Interviewer: What is the target?

Designer: A glutathione-dependent formaldehyde-activating protein from Alphaproteobacteria, possibly just one domain of it. The binder is a 126-residue nanobody.

Interviewer: The target sequence is: MVRKGGCQCGQIRFEIVGELGQASICHCRMCQKAYGNFFAPLVSIKAGTLKWTKAEPSRFESSNFVRRGFCEKCGTPLTYESPESTSISISAFDHPENIEPIIQYGVEARLSYLGNLKDWPEHRTSDFFEEAPYLKNMASFQHPDED

The starting nanobody is: QVQLVESGGGPVEAGGSLRLSCAASGRISDEVIFAWFRQAPGKEREFLSVLNPDGELFSIADSVKGRFTMSRDPAKITVYLQMNGLKPEDTAVYYCAARRKKGSLGYPDPGAYDDWGQGTQVTVSS

A model of the two together, with the target as the first chain:
């Protein structure tokens, strides 16, 4: 099975040939900041299964154990890496809906209000077309979810 | 255990280049990582660079970035440190190190490494 993904602008693309490792959510503060988000959704990549099919990520050293890959052009966070291993952001895959997290890490930093997510009011984008007509005419510059 | 033997050191004039070699032998699994360190007189060992198990550069110290690069010859299990634009402050004994498996210390810490070579002297004259 071949899974593909990349950054928002498409400058960085990858393929995974074979099985994925474990998918998880990390709540630690470093993951929150690196992903600009409440947590980082990550999937472990088995040795020898990853190929960068376009540019590779830029990297910064996040700690004495880990560097993190991202797209320098569009900012998409992509990888969590040690010398021996790589995990990839689930949201960078073309079909993230097929990669379900099964475990959480860093729960001591988990934002408590996440438990209320289902209770918050919900809206579709179309609910606001009258108040914000520009939403109807918005064109995405995102790379498609395919090659 | 991994046995490591450095070579290629010696005197060099400032601005010059050297290529250090580290011949590795013994039990080299596909999880072993290799690193270069150096130790100037009277100082502690300084982390320079580390490769991942596939031989790709994982990290290189800011003090040598752009001047030094690390690589590996997969056919011979030989690790290299290419040093360009050498300066007198690069004068040190250069060590190759190997970590056989993950431990509790990060990759820039000398204590993270199980096996060490005896070192090769690099002396940069002004």
């Amino acid at each position: 099975m071949v899974r593909k993904g990349g950054c928002q602008c498409g400058q960085i693309r990858f393929e995974i040939v074979g099985e994925l490792g474990q998918a998880s959510i990390c709540h630690c503060r470093m993951c929150q900041k690196a992903y600009g988000n409440f947590f980082a959704p990550l999937v472990s990549i088995k040795a020898g299964t990853l190929k960068w099919t376009k540019a590779e990520p830029s990297r910064f050293e996040s700690s004495n154990f880990v560097r993190r890959g991202f797209c320098e052009k569009c900012g998409t966070p992509l990888t969590y890496e040690s010398p021996e291993s790589t995990s990839i952001s689930i949201s960078a895959f073309d079909h993230p809906e097929n990669i379900e997290p099964i475990i959480q890490y860093g729960v001591e930093a988990r934002l408590s209000y996440l438990g209320n997510l289902k209770d918050w009011p919900e809206h579709r984008t179309s609910d606001f077309f009258e108040e914000a007509p520009y939403l109807k005419n918005m064109a995405s510059f995102q790379h498609p979810d395919e090659d | 255990q991994v046995q490591l033997v450095e070579s290629g050191g010696g005197p060099v004039e400032a601005g010059g280049s050297l290529r250090l070699s580290c011949a590795a032998s013994g039990r080299i699994s596909d999880e072993v990582i290799f690193a270069w360190f150096r130790q100037a007189p009277g100082k502690e060992r300084e982390f320079l660079s580390v490769l991942n198990p596939d031989g790709e550069l994982f990290s290189i110290a800011d003090s040598v970035k752009g001047r030094f690069t690390m690589s590996r010859d997969p056919a011979k299990i030989t690790v290299y440190l290419q040093m360009n634009g050498l300066k007198p402050e690069d004068t040190a004994v250069y060590y190759c190190a190997a970590r056989r498996k993950k431990g509790s210390l990060g990759y820039p810490d000398p204590g993270a490494y199980d096996d060490w070579g005896q070192g090769t002297q690099v002396t940069v004259s002004s």

Where do they meet?

Designer: At two stretches of the target. One has strand residues E61, S63, V66 and R67, with N64 and F65 in a loop. The other has E81 and S82 in a strand, then P83 and E84 in a loop. Numbering is sequential along each chain and follows no antibody scheme. Every structure and outcome here comes from prediction, with nothing measured in an assay.

Interviewer: The first trial is Y107H, in the binder's CDR3 loop. What happens?

Designer: Computed binding goes down. Y107 hydrogen-bonds to the target's E61, shares a backbone hydrogen bond with N64, and rests against N64, F65 and P83. With histidine, no reliable binding pose emerges. Its smaller, more polar ring probably covers that surface less well.

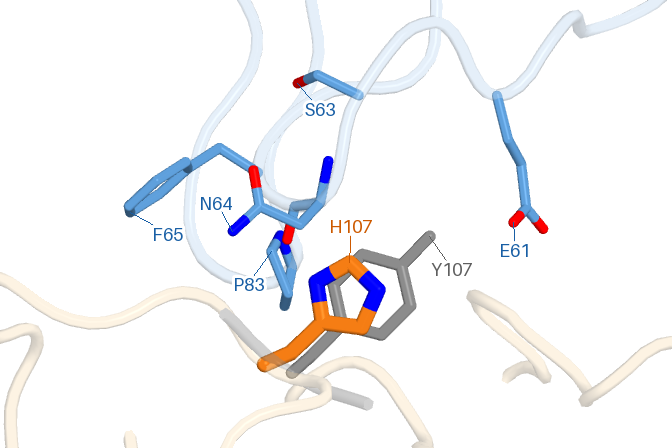
Y107H near target E61, S63, N64, F65 and P83, with the old side chain gray, the new one orange and target residues blue. Each close-up shows one of several predicted models, with close polar atoms joined by dashes; the discussion ignores those that don't recur across predictions.

Interviewer: What about P110A, further along CDR3?

Designer: Computed binding is essentially unchanged, so the starting nanobody remains the best design so far. Neither proline nor alanine makes lasting contact with the target here.

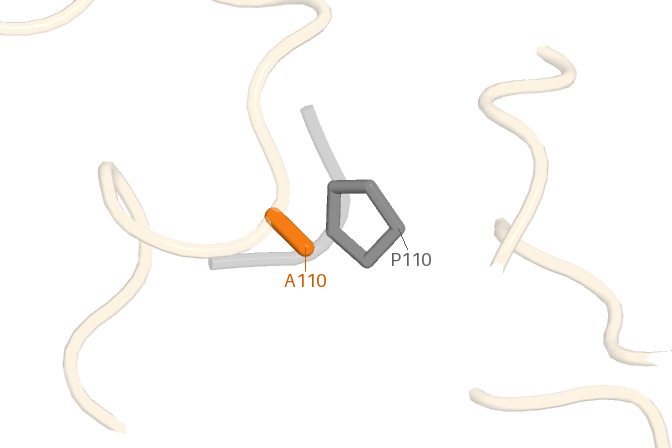
P110A, with no target residue close enough to be drawn.

Interviewer: And Y107H together with F58I, in CDR2?

Designer: The pair is predicted to destabilize the complex greatly. The binder's F58 lies against the target's R67, E81, S82 and P83, and makes a backbone hydrogen bond to R67. The variant has no dependable pose. It fares worse than Y107H alone, which suggests that trading the flat ring for branched isoleucine adds its own cost.

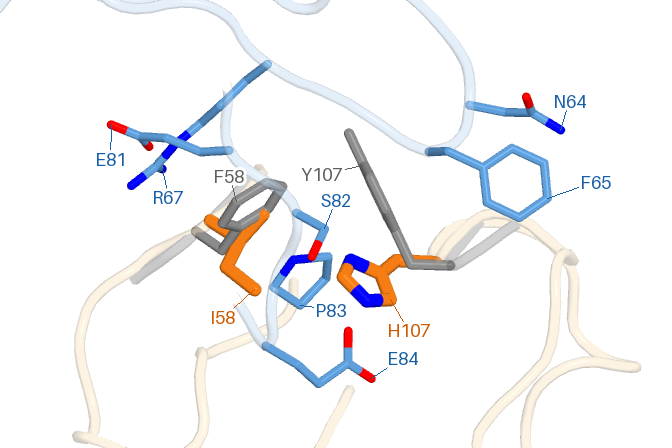
Y107H and F58I, laid onto the earlier design's pose, near target N64, F65, R67 and E81 through E84.

Interviewer: How does F58W fare?

Designer: Computed binding goes down sharply. Tryptophan is still aromatic, yet the contacts of F58 give way to an uncertain placement of the nanobody. The space between the target's R67 and P83 may be too tight for a double ring.

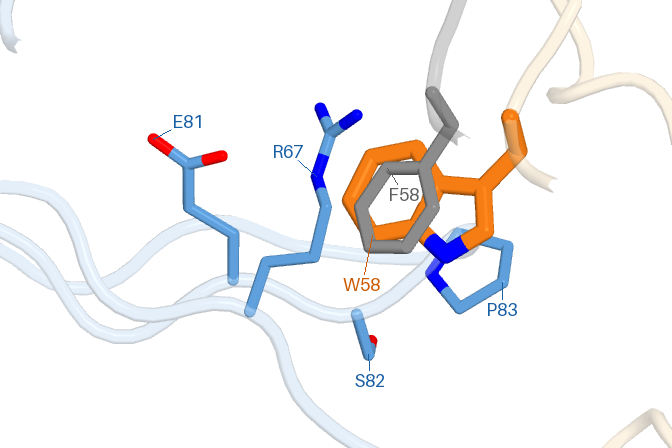
F58W beside target R67, E81, S82 and P83.

Interviewer: And F58D?

Designer: It is predicted to destabilize the complex severely, again with no trustworthy pose. Aspartate could in principle pair with the target's R67, but it removes the broad nonpolar face and puts negative charge near E81. Together with tryptophan, this suggests a need for phenylalanine's particular size and shape.

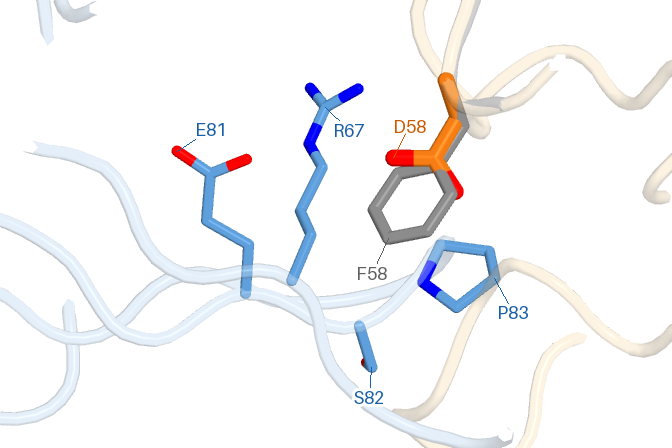
F58D, laid onto the earlier design's pose, beside target R67, E81, S82 and P83.

Interviewer: What comes of I33K in CDR1 with R99F in CDR3?

Designer: Computed binding goes a long way down. The binder's I33 sits against the target's P83 and E84, while R99 forms a salt bridge with E84. The edits put a charge at a nonpolar contact and remove a charged partner, and the pose becomes unreliable. Either could be responsible.

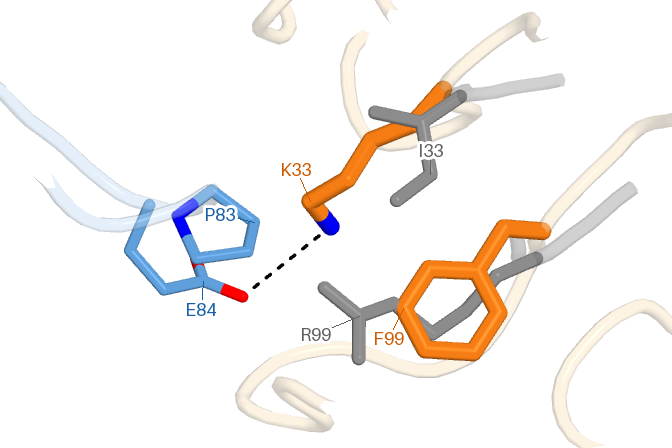
I33K and R99F near target P83 and E84.

Interviewer: What does Y107W do?

Designer: Computed binding goes up substantially, making this the best design so far. Tryptophan gives up tyrosine's hydrogen bond to the target's E61 but keeps the backbone bond with N64. It still covers N64, F65 and P83, and now leans on E61 and V66 too. The binder's K102 also gains close contact and a hydrogen bond with the target's S82. Given the histidine result, broad ring coverage seems to matter more here than a polar tip.

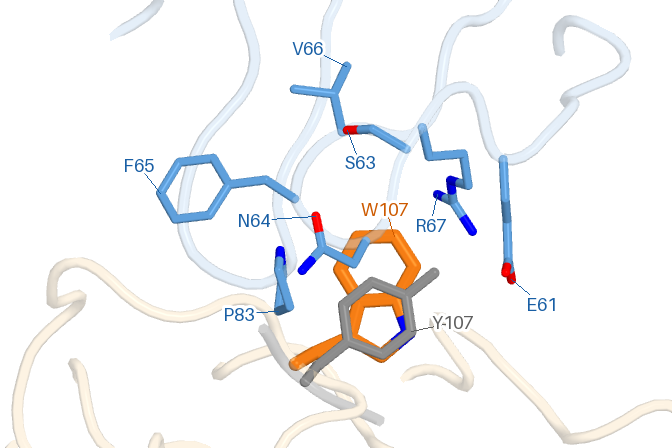
Y107W among target E61, S63, N64, F65, V66, R67 and P83.

Interviewer: With W107 in place, what about P53M in CDR2?

Designer: It is predicted to stabilize the complex, and it is carried forward. Methionine keeps proline's contact with the target's E84 and adds a backbone-to-backbone hydrogen bond with P83. Proline has no amide hydrogen to donate and restricts the backbone, so removing it plausibly allows that bond. The gain comes even though the binder's K102 no longer rests against the target's S82.

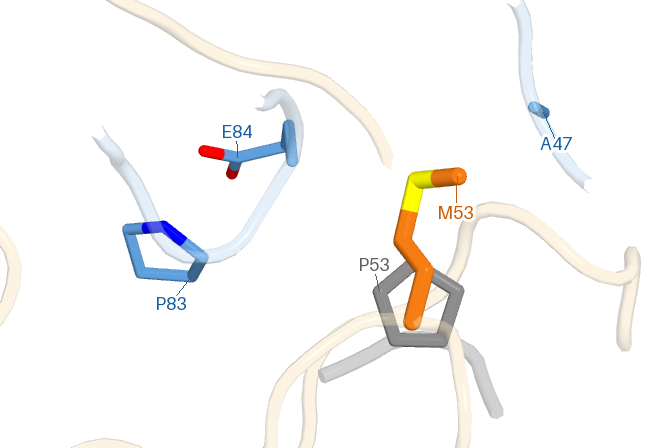
P53M near target A47, P83 and E84.

Interviewer: Next, I33V with S104D, in CDR3?

Designer: Computed binding holds about level, and neither edit is kept. Valine is a little shorter than isoleucine but meets the same target residues, P83 and E84. Binder position 104 only grazes the target's F65, as serine or as aspartate.

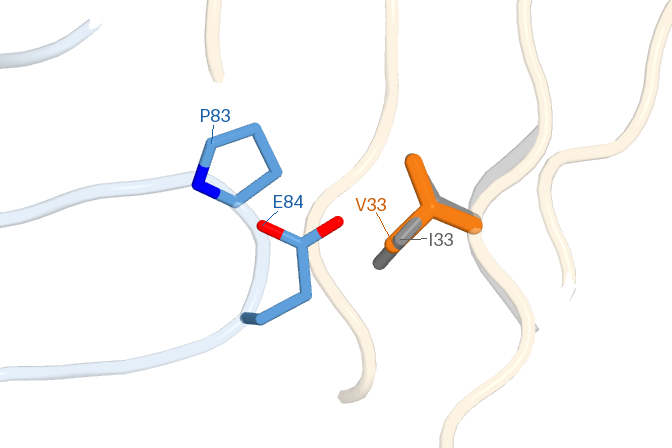
I33V beside target P83 and E84.

Interviewer: How about N52M, in CDR2, with R99M?

Designer: Together they are predicted to destabilize the complex. M52 touches the target's P83 as asparagine does, but M99 loses the salt bridge with E84 and finds no stable contact in its place. A backbone hydrogen bond from the binder's L57 to the target's R67, present in the starting design, reappears. The lost charge pair is the likelier cause of the drop, though neither edit is tested alone.

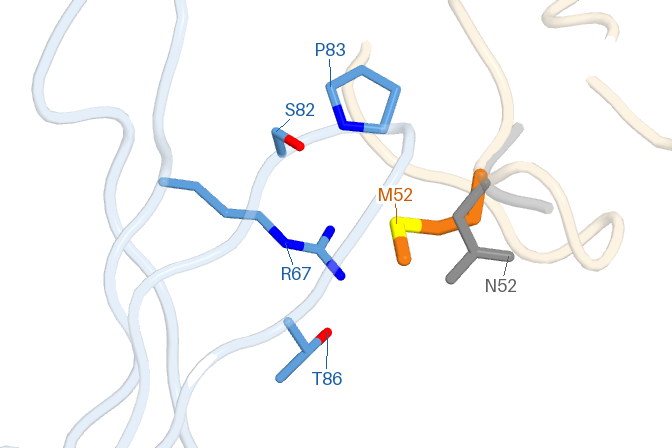
N52M near target R67, S82, P83 and T86.

Interviewer: What happens with S59K, also in CDR2?

Designer: Computed binding goes down steeply. Serine hydrogen-bonds to the target's E61, whereas lysine lies against it and forms a salt bridge. That looks attractive, so the contacts don't explain the result. Perhaps a long, flexible chain is costly to fit where a small hydroxyl already serves.

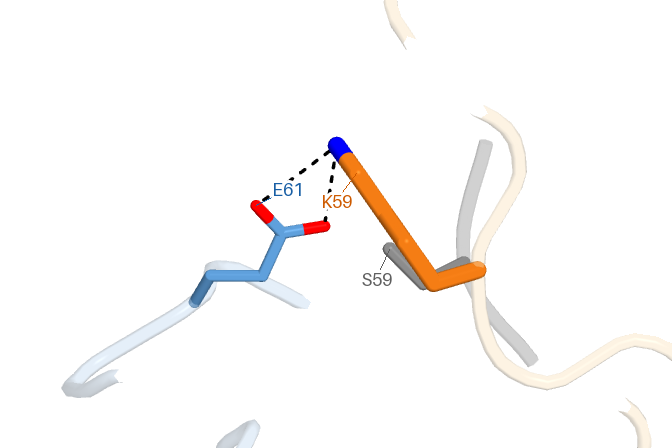
S59K beside target E61.

Interviewer: And E31K in CDR1 with L105F in CDR3?

Designer: Computed binding goes up, and both edits join the best design so far. The contacts offer little explanation: binder position 31 has no persistent target partner before or after, and 105 only brushes the target's F65 either way. Swapping negative charge for positive might suit a site rich in glutamates, but neither edit can be credited separately.

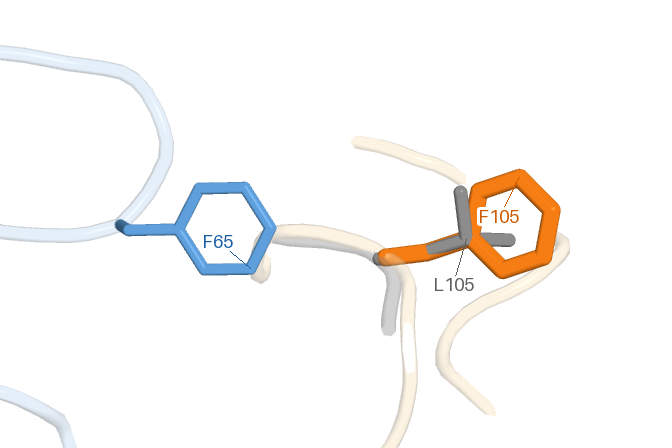
L105F near target F65.

Interviewer: What is the result of L57Y, in CDR2?

Designer: The edit is predicted to destabilize the complex strongly. Leucine and tyrosine both just skim the target's R67, and elsewhere the binder's K102 loses its contact with the target's E84. That hardly explains so large a drop. The bulkier ring may disturb the loop next to the binder's F58.

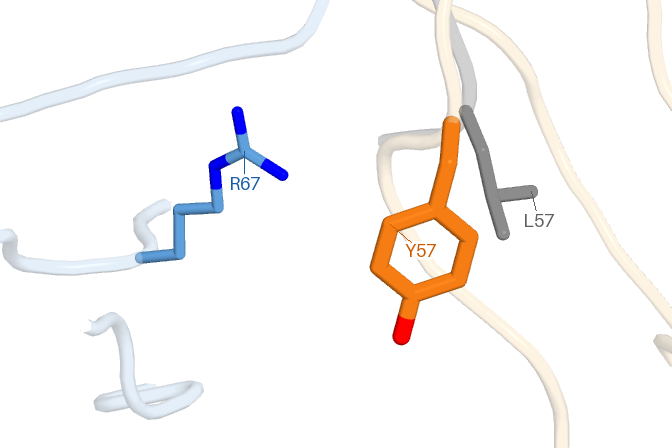
L57Y near target R67.

Interviewer: What about F58L with G106F, in CDR3?

Designer: Computed binding goes down heavily, and the nanobody has no convincing pose. Leucine lacks the flat ring that F58 sets against the target's R67 and E81 through P83. The binder's G106 only lightly meets the target's N64 and F65, but a large side chain there could crowd them or strain the loop. The two effects can't be separated.

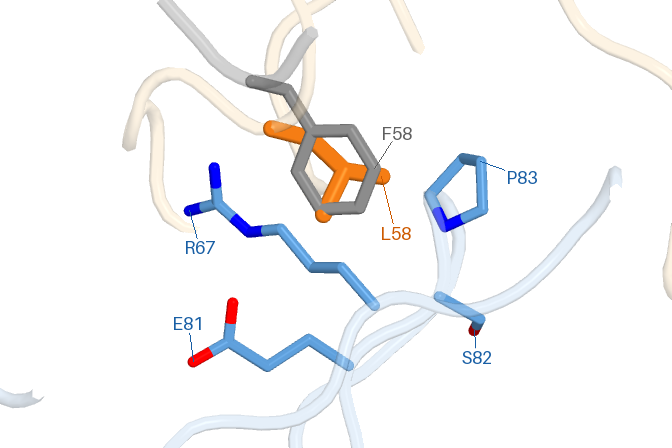
F58L beside target R67, E81, S82 and P83.

Interviewer: And F105Y?

Designer: Computed binding stays much the same, so F105 remains. Either ring makes only glancing contact with the target's F65, and the added hydroxyl finds no steady target partner.

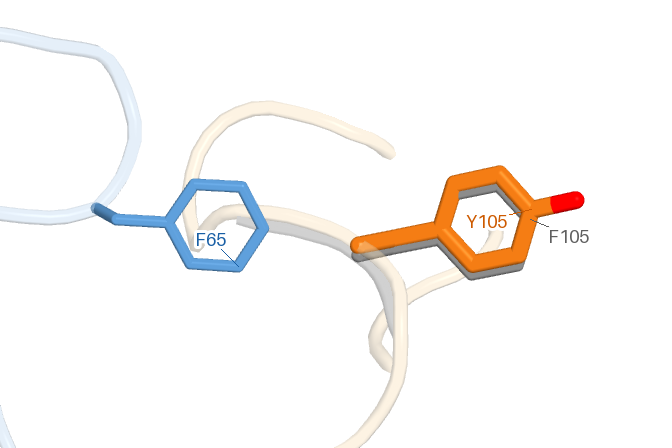
F105Y near target F65.

Interviewer: How do M53K and G106N do together?

Designer: They are predicted to destabilize the complex by a wide margin. K53 keeps methionine's backbone bond with the target's P83 and its contact with E84. N106 presses against the target's N64 and F65 and hydrogen-bonds to N64. The binder's G103 gains a backbone hydrogen bond to E84 and its F105 reaches P83, while K102 loses touch with E84. The added contacts don't account for a drop. CDR3 may be pushed into a less favorable shape without its glycine, but the lysine could also be at fault.

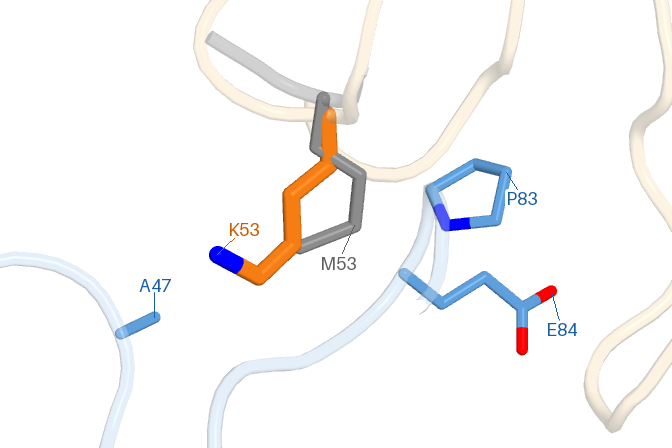
M53K near target A47, P83 and E84.

Interviewer: And N52T with F58G?

Designer: Computed binding goes far down, with no credible pose. The binder's N52 and F58 both rest on the target's P83. Threonine changes the shape of one side chain, and glycine removes the other entirely. Losing the ring is the likelier cause, given the other results at 58, but N52T isn't tested alone.

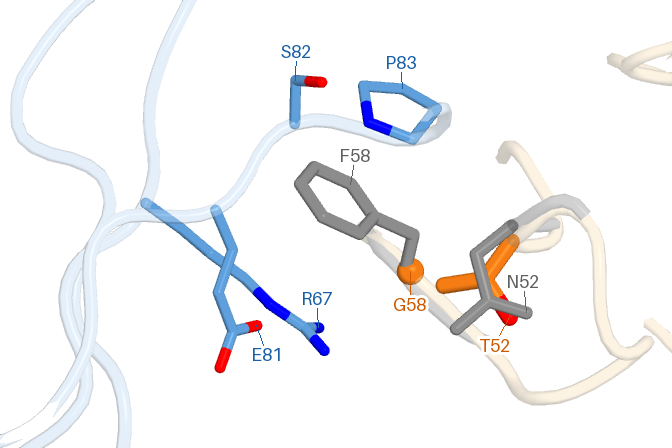
F58G and N52T, laid onto the earlier design's pose, near target R67, E81, S82 and P83.

Interviewer: Which design comes out best overall?

Designer: The one carrying Y107W, P53M, E31K and L105F. Its computed binding is far above the start's, though the predicted interface is only moderately confident.

Its sequence is: QVQLVESGGGPVEAGGSLRLSCAASGRISDKVIFAWFRQAPGKEREFLSVLNMDGELFSIADSVKGRFTMSRDPAKITVYLQMNGLKPEDTAVYYCAARRKKGSFGWPDPGAYDDWGQGTQVTVSS

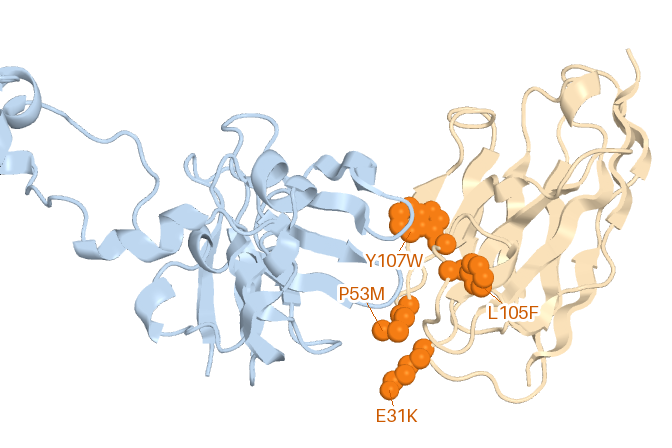
The whole final complex, with the target pale blue, the binder pale orange and side chains that differ from the start as orange spheres.

Interviewer: So what does this target want from a binder?

Designer: The predictions favor two aromatic anchors that both reach the target's P83. At binder position 107, tryptophan does best, spreading across the target's E61 and N64 through V66. At 58, they favor phenylalanine, as every variant replacing it fares much worse.

Around these, they favor a small hydrogen-bonding serine at 59 facing the target's E61, and methionine over proline at 53, where the backbone can bond with P83. The target's E84 appears to want the binder's R99 as a charged partner, with K102 alongside. A branched nonpolar residue suits binder position 33, while N52 and P108 complete the interface against the target's P83 and N64 respectively. K31 and F105 are favored as a pair, for unclear reasons.

The predictions argue against histidine at 107, tyrosine at 57 and lysine at 59. They also caution against replacing G106 or R99, though that evidence comes only from paired edits. A new salt bridge or hydrogen bond is not enough by itself to raise computed binding at this site.